Client: The target is a bacterial glutathione gamma-glutamylcysteinyltransferase: MADINPVYFDTEEGASLFNSADVKGHFWTICRFFISEKYLTYCGIASGVTILNSLGLEAPDEPQIYPYKMFTQDNLFTDEVLHRRRPLDVEKGGNTLEQLANILSVFDIQVDVCFADSMDVGACRNLLIETLKAPNRRVIIDFGRRTLGQKGNGHFSPLAAYHSGEDRFLLMDVARYKLPPCWVKGEMLYNAMTDIDSTSGRSRGFLVASNREVSPILPA

The starting design is a 63-residue minibinder: GKHQQELLDTKEDAYEFAKKIGPKDSEKLRDMLYVLNRIKDVDEKRAQMKKIKEFMEEVKARQ

Co-folded model of the target and the binder:
Amino acid sequence: MADINPVYFDTEEGASLFNSADVKGHFWTICRFFISEKYLTYCGIASGVTILNSLGLEAPDEPQIYPYKMFTQDNLFTDEVLHRRRPLDVEKGGNTLEQLANILSVFDIQVDVCFADSMDVGACRNLLIETLKAPNRRVIIDFGRRTLGQKGNGHFSPLAAYHSGEDRFLLMDVARYKLPPCWVKGEMLYNAMTDIDSTSGRSRGFLVASNREVSPILPA
Amino acid sequence: GKHQQELLDTKEDAYEFAKKIGPKDSEKLRDMLYVLNRIKDVDEKRAQMKKIKEFMEEVKARQ
Repeated sequence: MADINPVYFDTEEGASLFNSADVKGHFWTICRFFISEKYLTYCGIASGVTILNSLGLEAPDEPQIYPYKMFTQDNLFTDEVLHRRRPLDVEKGGNTLEQLANILSVFDIQVDVCFADSMDVGACRNLLIETLKAPNRRVIIDFGRRTLGQKGNGHFSPLAAYHSGEDRFLLMDVARYKLPPCWVKGEMLYNAMTDIDSTSGRSRGFLVASNREVSPILPA
Repeated sequence: GKHQQELLDTKEDAYEFAKKIGPKDSEKLRDMLYVLNRIKDVDEKRAQMKKIKEFMEEVKARQ
């Protein structure tokens, strides 16, 4: 009998999964920059800030820590980002998968939008695993909380690790005041991404962000 | 506690409800949530959440 429920990171079982997980390269820099969403509707922004910093991109000046630089949930809204989405829009309505991708594409990275309704569970799992193995890429998941047995609606958070033996992805939940990071079965994560975003009328899915021009060797 | 969980449920429900109602009501509900985010006093936050809940019930009653 397979246990399909999330395994929370700060439990004995969650810690054991981390100790034995084979794909953990992304965890270190994601953990370093892991932040809590500023508002309930800022999960996309918090996730974006986390992965931009974890990729080592040149961040804007941040006055409170001058002369150090770091992306923040405030300074992410550059003039170019403001042409696409305003802080007020996000605070009042959050983001769809494409809206978040559009924000992040301002920065010197490639952002690929992957809708769950356009791929099967196997293709999704393989792409997520291959991304987690790539040092210059990051993943943000857009998923329905109810499918994972969690209270709430649509949510964004980055992935940081994968356990091949248990087929579990480590979801670094940016609603840190609400839930710990958790290990989610691959099929359950896929099912959660098939949730329909009522704003767009499309399924959820994930973003793949790539720091430098990564040759699309497979298609080319 | 239980009371705190009901407030959390109401807040999350309000954002989802705002996506599903007419644009005038949606804008008002989103504005009430924006105000909620700026209130620092816990008793005033609780009062604002009550207003949000009451508004949601009013909108539901006339749908």

How does it sit on the target?

Consultant: Every structure and outcome here is computed, with nothing measured at the bench. On binder helix 1, K11, E12 and Y15 gather around target L40, while D9 and E12 form salt bridges with target K151 and K178, respectively. On helix 2, Y34 lies against target L88, E91 and K92. Binder R30 and D31 also engage that lysine, and N37 and R38 the glutamate.

Client: What does E12N do to the binder?

Consultant: It is expected to reduce affinity. E12 rests on target L40, hydrogen-bonds to the G152 backbone and pairs with K178. The mutant cannot be placed reliably, but a shorter, neutral asparagine would give up the salt bridge.

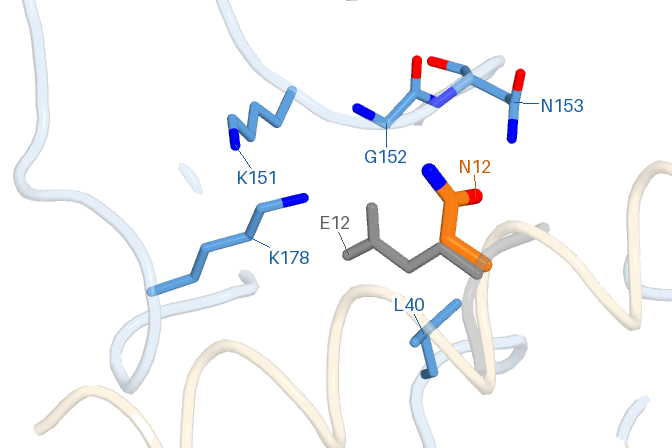
E12N laid onto the earlier pose near target L40, G152 and K178, with the old side chain gray, the new one orange and target residues blue. Here and below, any dashes link polar atoms that lie close in one sampled model; the text counts only contacts that most of the models share.

Client: And K19D?

Consultant: This design comes out ahead in the prediction. K19 sits near the like charge of target R204, whereas D19 hydrogen-bonds to target N153. Both the new bond and relief from repulsion may help. K19D enters the parent sequence, on which later mutations are made.

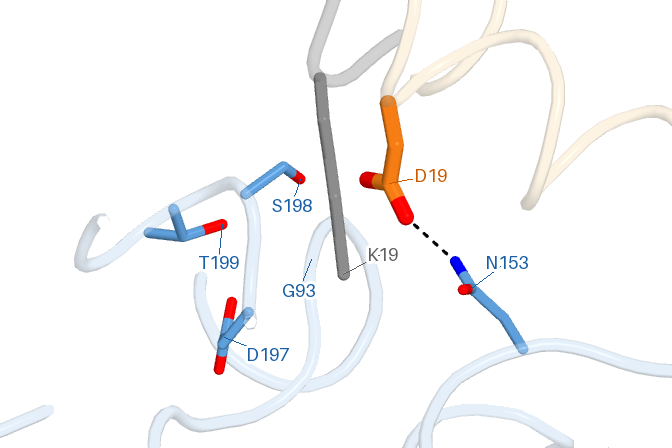
K19D with target N153, D197 and S198.

Client: How does N37Y fare?

Consultant: The calculation strongly disfavors it. N37 nestles against target Y39 and E91 and hydrogen-bonds to the latter. Tyrosine may be too bulky, though there is no dependable pose to confirm that.

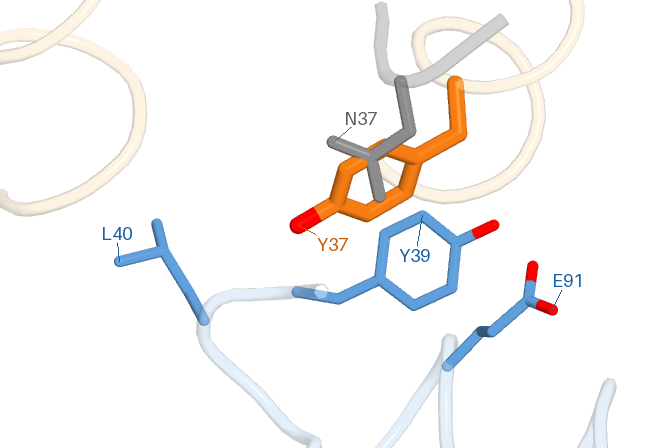
N37Y beside target Y39, L40 and E91.

Client: What about R30D?

Consultant: It comes out behind in the prediction. R30 lies along target K92 and donates a hydrogen bond to its backbone. The mutant's placement is uncertain, but aspartate lacks both arginine's reach and its donor groups.

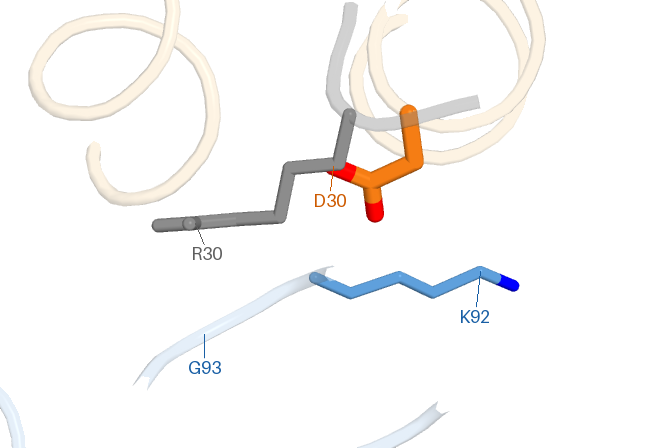
R30D near target K92 and G93.

Client: And Y15R?

Consultant: Lower affinity is expected. Y15 covers target L40 and T41, a surface that probably suits a flat ring better than a flexible, charged chain. Where the arginine would sit is unresolved.

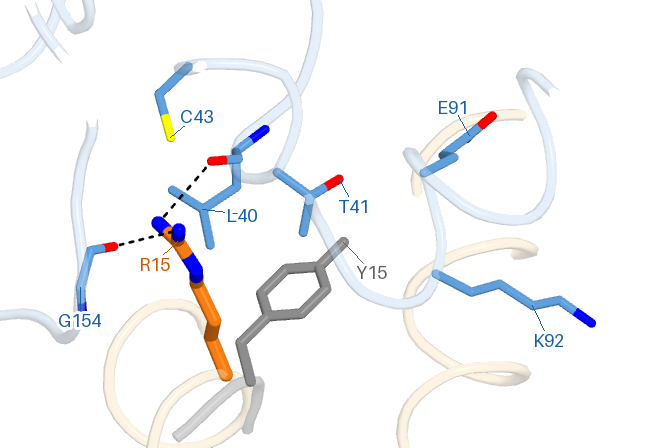
Y15R with target residues including L40 and T41.

Client: What happens with R38V?

Consultant: It is disfavored by the calculation. R38 forms a salt bridge with target E91. No trustworthy complex emerges with valine, whose small hydrocarbon side chain offers a carboxylate no polar partner.

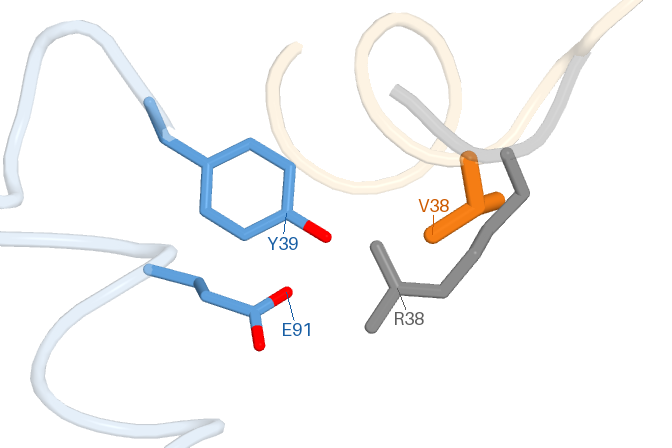
R38V beside target Y39 and E91.

Client: How about E12S?

Consultant: The prediction puts it behind the parent sequence. Glutamate contacts target L40 and pairs with K178, while serine only grazes these and their neighbors. Together with E12N, this suggests that length, negative charge or both matter here.

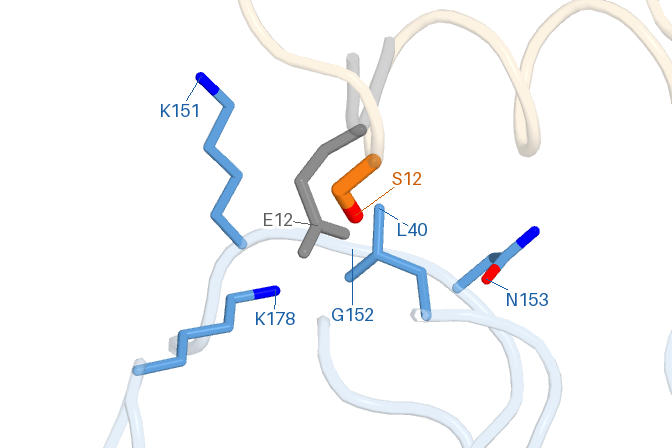
E12S near target L40, G152, N153 and K178.

Client: And N37W?

Consultant: It is expected to reduce affinity sharply. The large indole probably cannot reproduce asparagine's fit against target Y39 or its hydrogen bond to E91, although the mutant's binding geometry is uncertain.

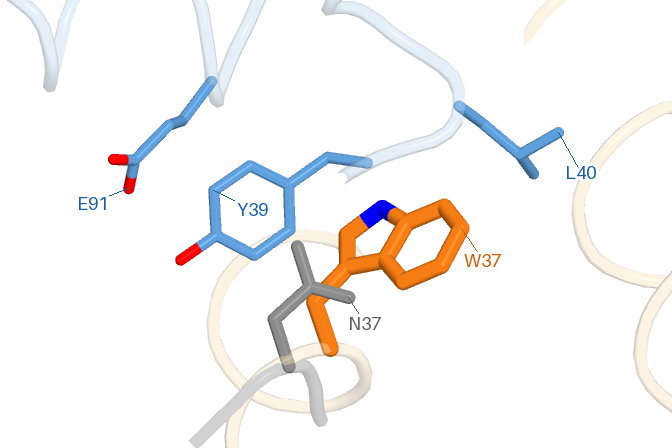
N37W with target Y39, L40 and E91.

Client: What does R38H do?

Consultant: It is favored by the calculation and joins K19D in the parent sequence. The salt bridge to target E91 gives way to a hydrogen bond plus packing against the same residue. A compact polar ring seems to suit this spot better than a long, charged chain.

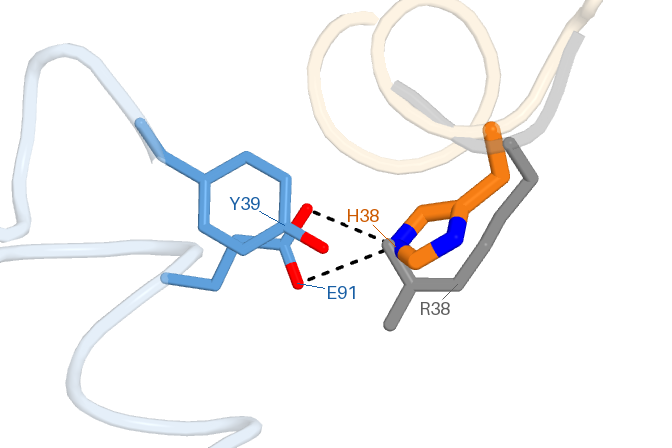
R38H next to target Y39 and E91.

Client: And K24E?

Consultant: The prediction is essentially unchanged, so K24 stays. Neither side chain makes lasting contact with the target from this helix 2 position, which may be why charge reversal is tolerated.

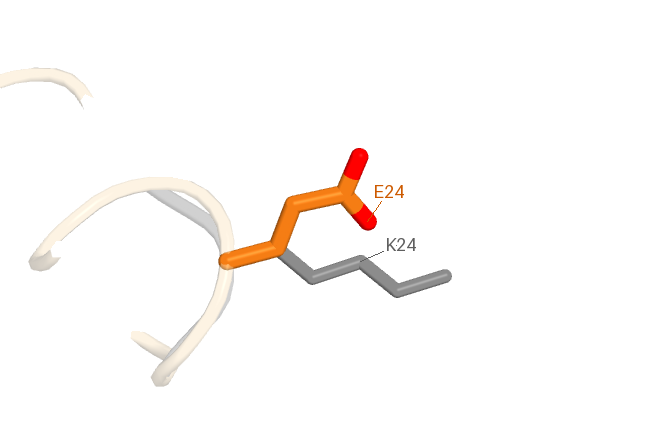
K24E, with no target residue close enough to draw.

Client: How does D31A fare?

Consultant: It comes out far behind in the prediction, without a reliable pose. D31 forms a salt bridge with target K92 that alanine cannot make, so this pairing appears to be an important anchor.

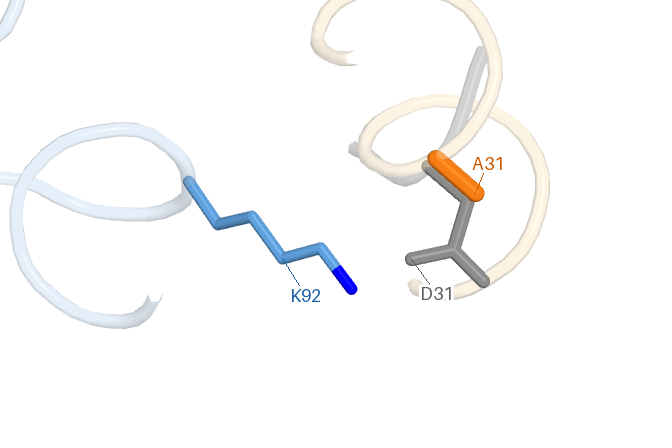
D31A beside target K92.

Client: What about H38I?

Consultant: A large loss of affinity is expected. H38 both presses against target E91 and hydrogen-bonds to it. The mutant has no well-defined placement, but isoleucine, like valine, cannot supply that bond.

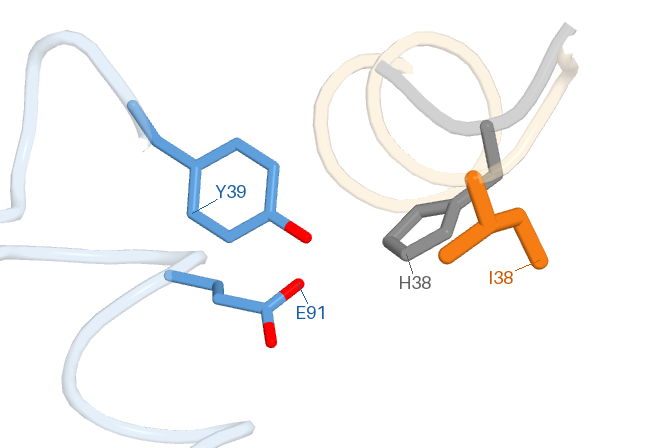
H38I near target Y39 and E91.

Client: And N37G?

Consultant: This design is heavily disfavored by the calculation. Glycine loses the packing on target Y39 and the hydrogen bond to E91, and may also loosen the helix. Since large rings fare badly too, the position seems to need a modest polar side chain.

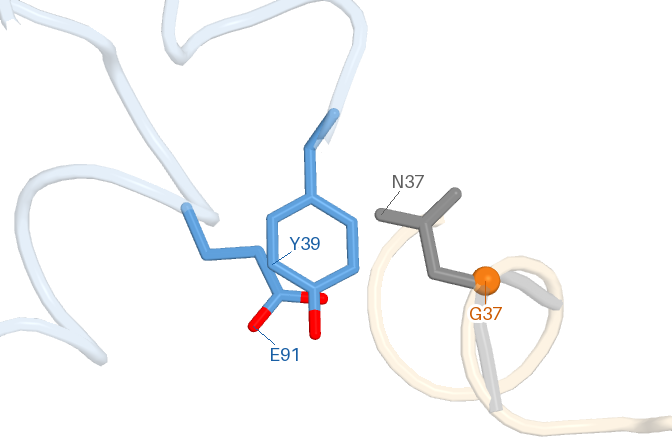
N37G with target Y39 and E91.

Client: What happens with D9A?

Consultant: It comes out about level in the prediction, and D9 is retained. In the current parent sequence, D9 leans on target K151 without a salt bridge, and alanine hardly reaches it. That packing alone apparently contributes little.

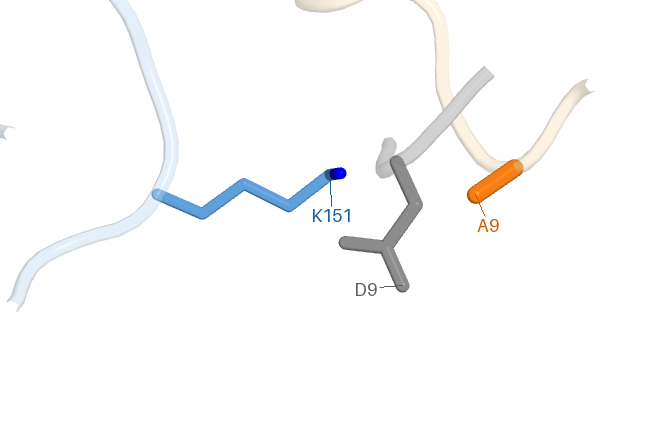
D9A near target K151, with the old binder laid onto the new pose.

Client: How about K45Q?

Consultant: It is expected to enhance affinity greatly, and is carried into the parent sequence. Neither lysine nor glutamine at this helix 3 position touches the target consistently. Elsewhere, binder D9 gains a salt bridge with target K151. An indirect effect through overall charge or helix arrangement is possible, but local contacts do not explain the gain.

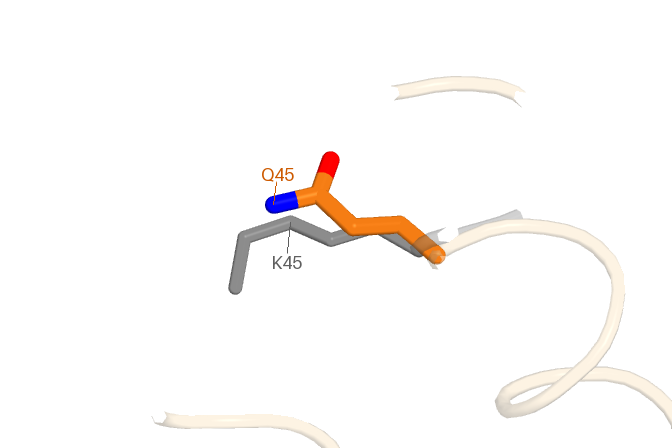
K45Q, with no target residue within drawing range.

Client: And H38R?

Consultant: The calculation disfavors it. Arginine restores the salt bridge to target E91 in place of histidine's hydrogen bond and packing. Binder Y34 also loses its packing on target K92, while binder D9 gains packing on target K151. The preference for histidine thus holds with Q45 present.

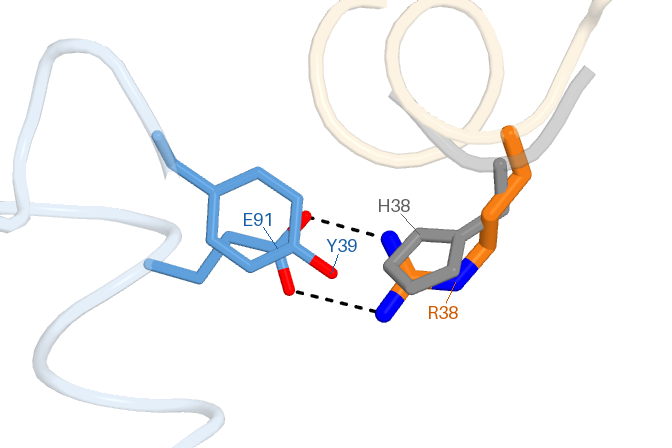
H38R beside target Y39 and E91.

Client: What does D31E do?

Consultant: Predicted affinity stays about the same, so D31 remains. Glutamate keeps the salt bridge to target K92 and adds packing there, while binder E16 loses its packing on target N153. Set beside D31A, this suggests that the charge matters more than the exact length.

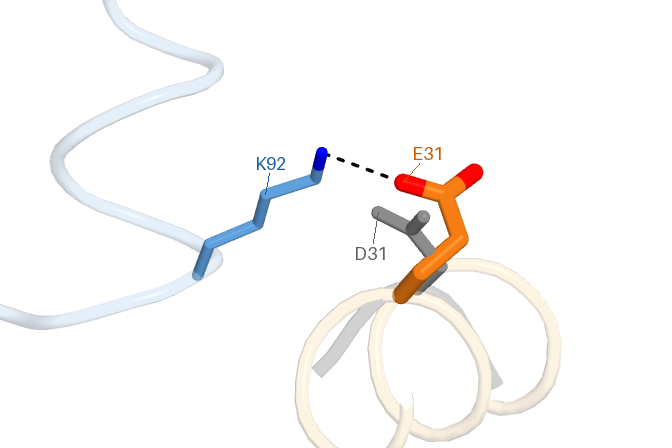
D31E next to target K92.

Client: Which design is best overall?

Consultant: K19D+R38H+K45Q, which comes out far ahead of the start and has a confidently predicted interface. Its sequence is: GKHQQELLDTKEDAYEFADKIGPKDSEKLRDMLYVLNHIKDVDEQRAQMKKIKEFMEEVKARQ

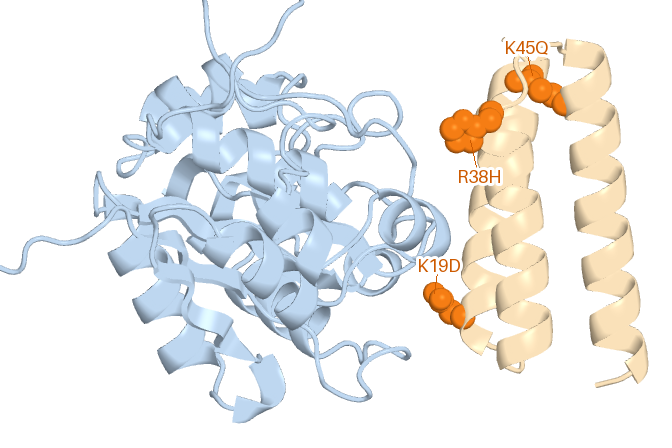
The final complex, with the target pale blue, the binder pale orange and the K19D+R38H+K45Q side chains as orange spheres.

Client: So what does this target want from a binder?

Consultant: On binder helix 2, the predictions favor well-fitted polar partners for target E91 and K92. That means asparagine at 37 and histidine at 38 for the glutamate, and either acidic residue at 31 for the lysine, with R30 reaching its backbone. Binder Y34 lies across both, though no mutation tests it.

On helix 1, they favor tyrosine at 15 over target L40 and T41, glutamate at 12 reaching target K178, and aspartate at 19 beside target N153. In the final model, binder D9 and D13 also pair with target K151, and binder E16 with target R146, so an acidic face meets a basic patch. Away from the interface, glutamine is preferred to lysine at binder position 45.

The calculation argues against large aromatics or glycine at binder position 37, branched hydrophobic residues at 38, short neutral residues at 12 or 31, aspartate at 30, and positive charge at 15 or 19.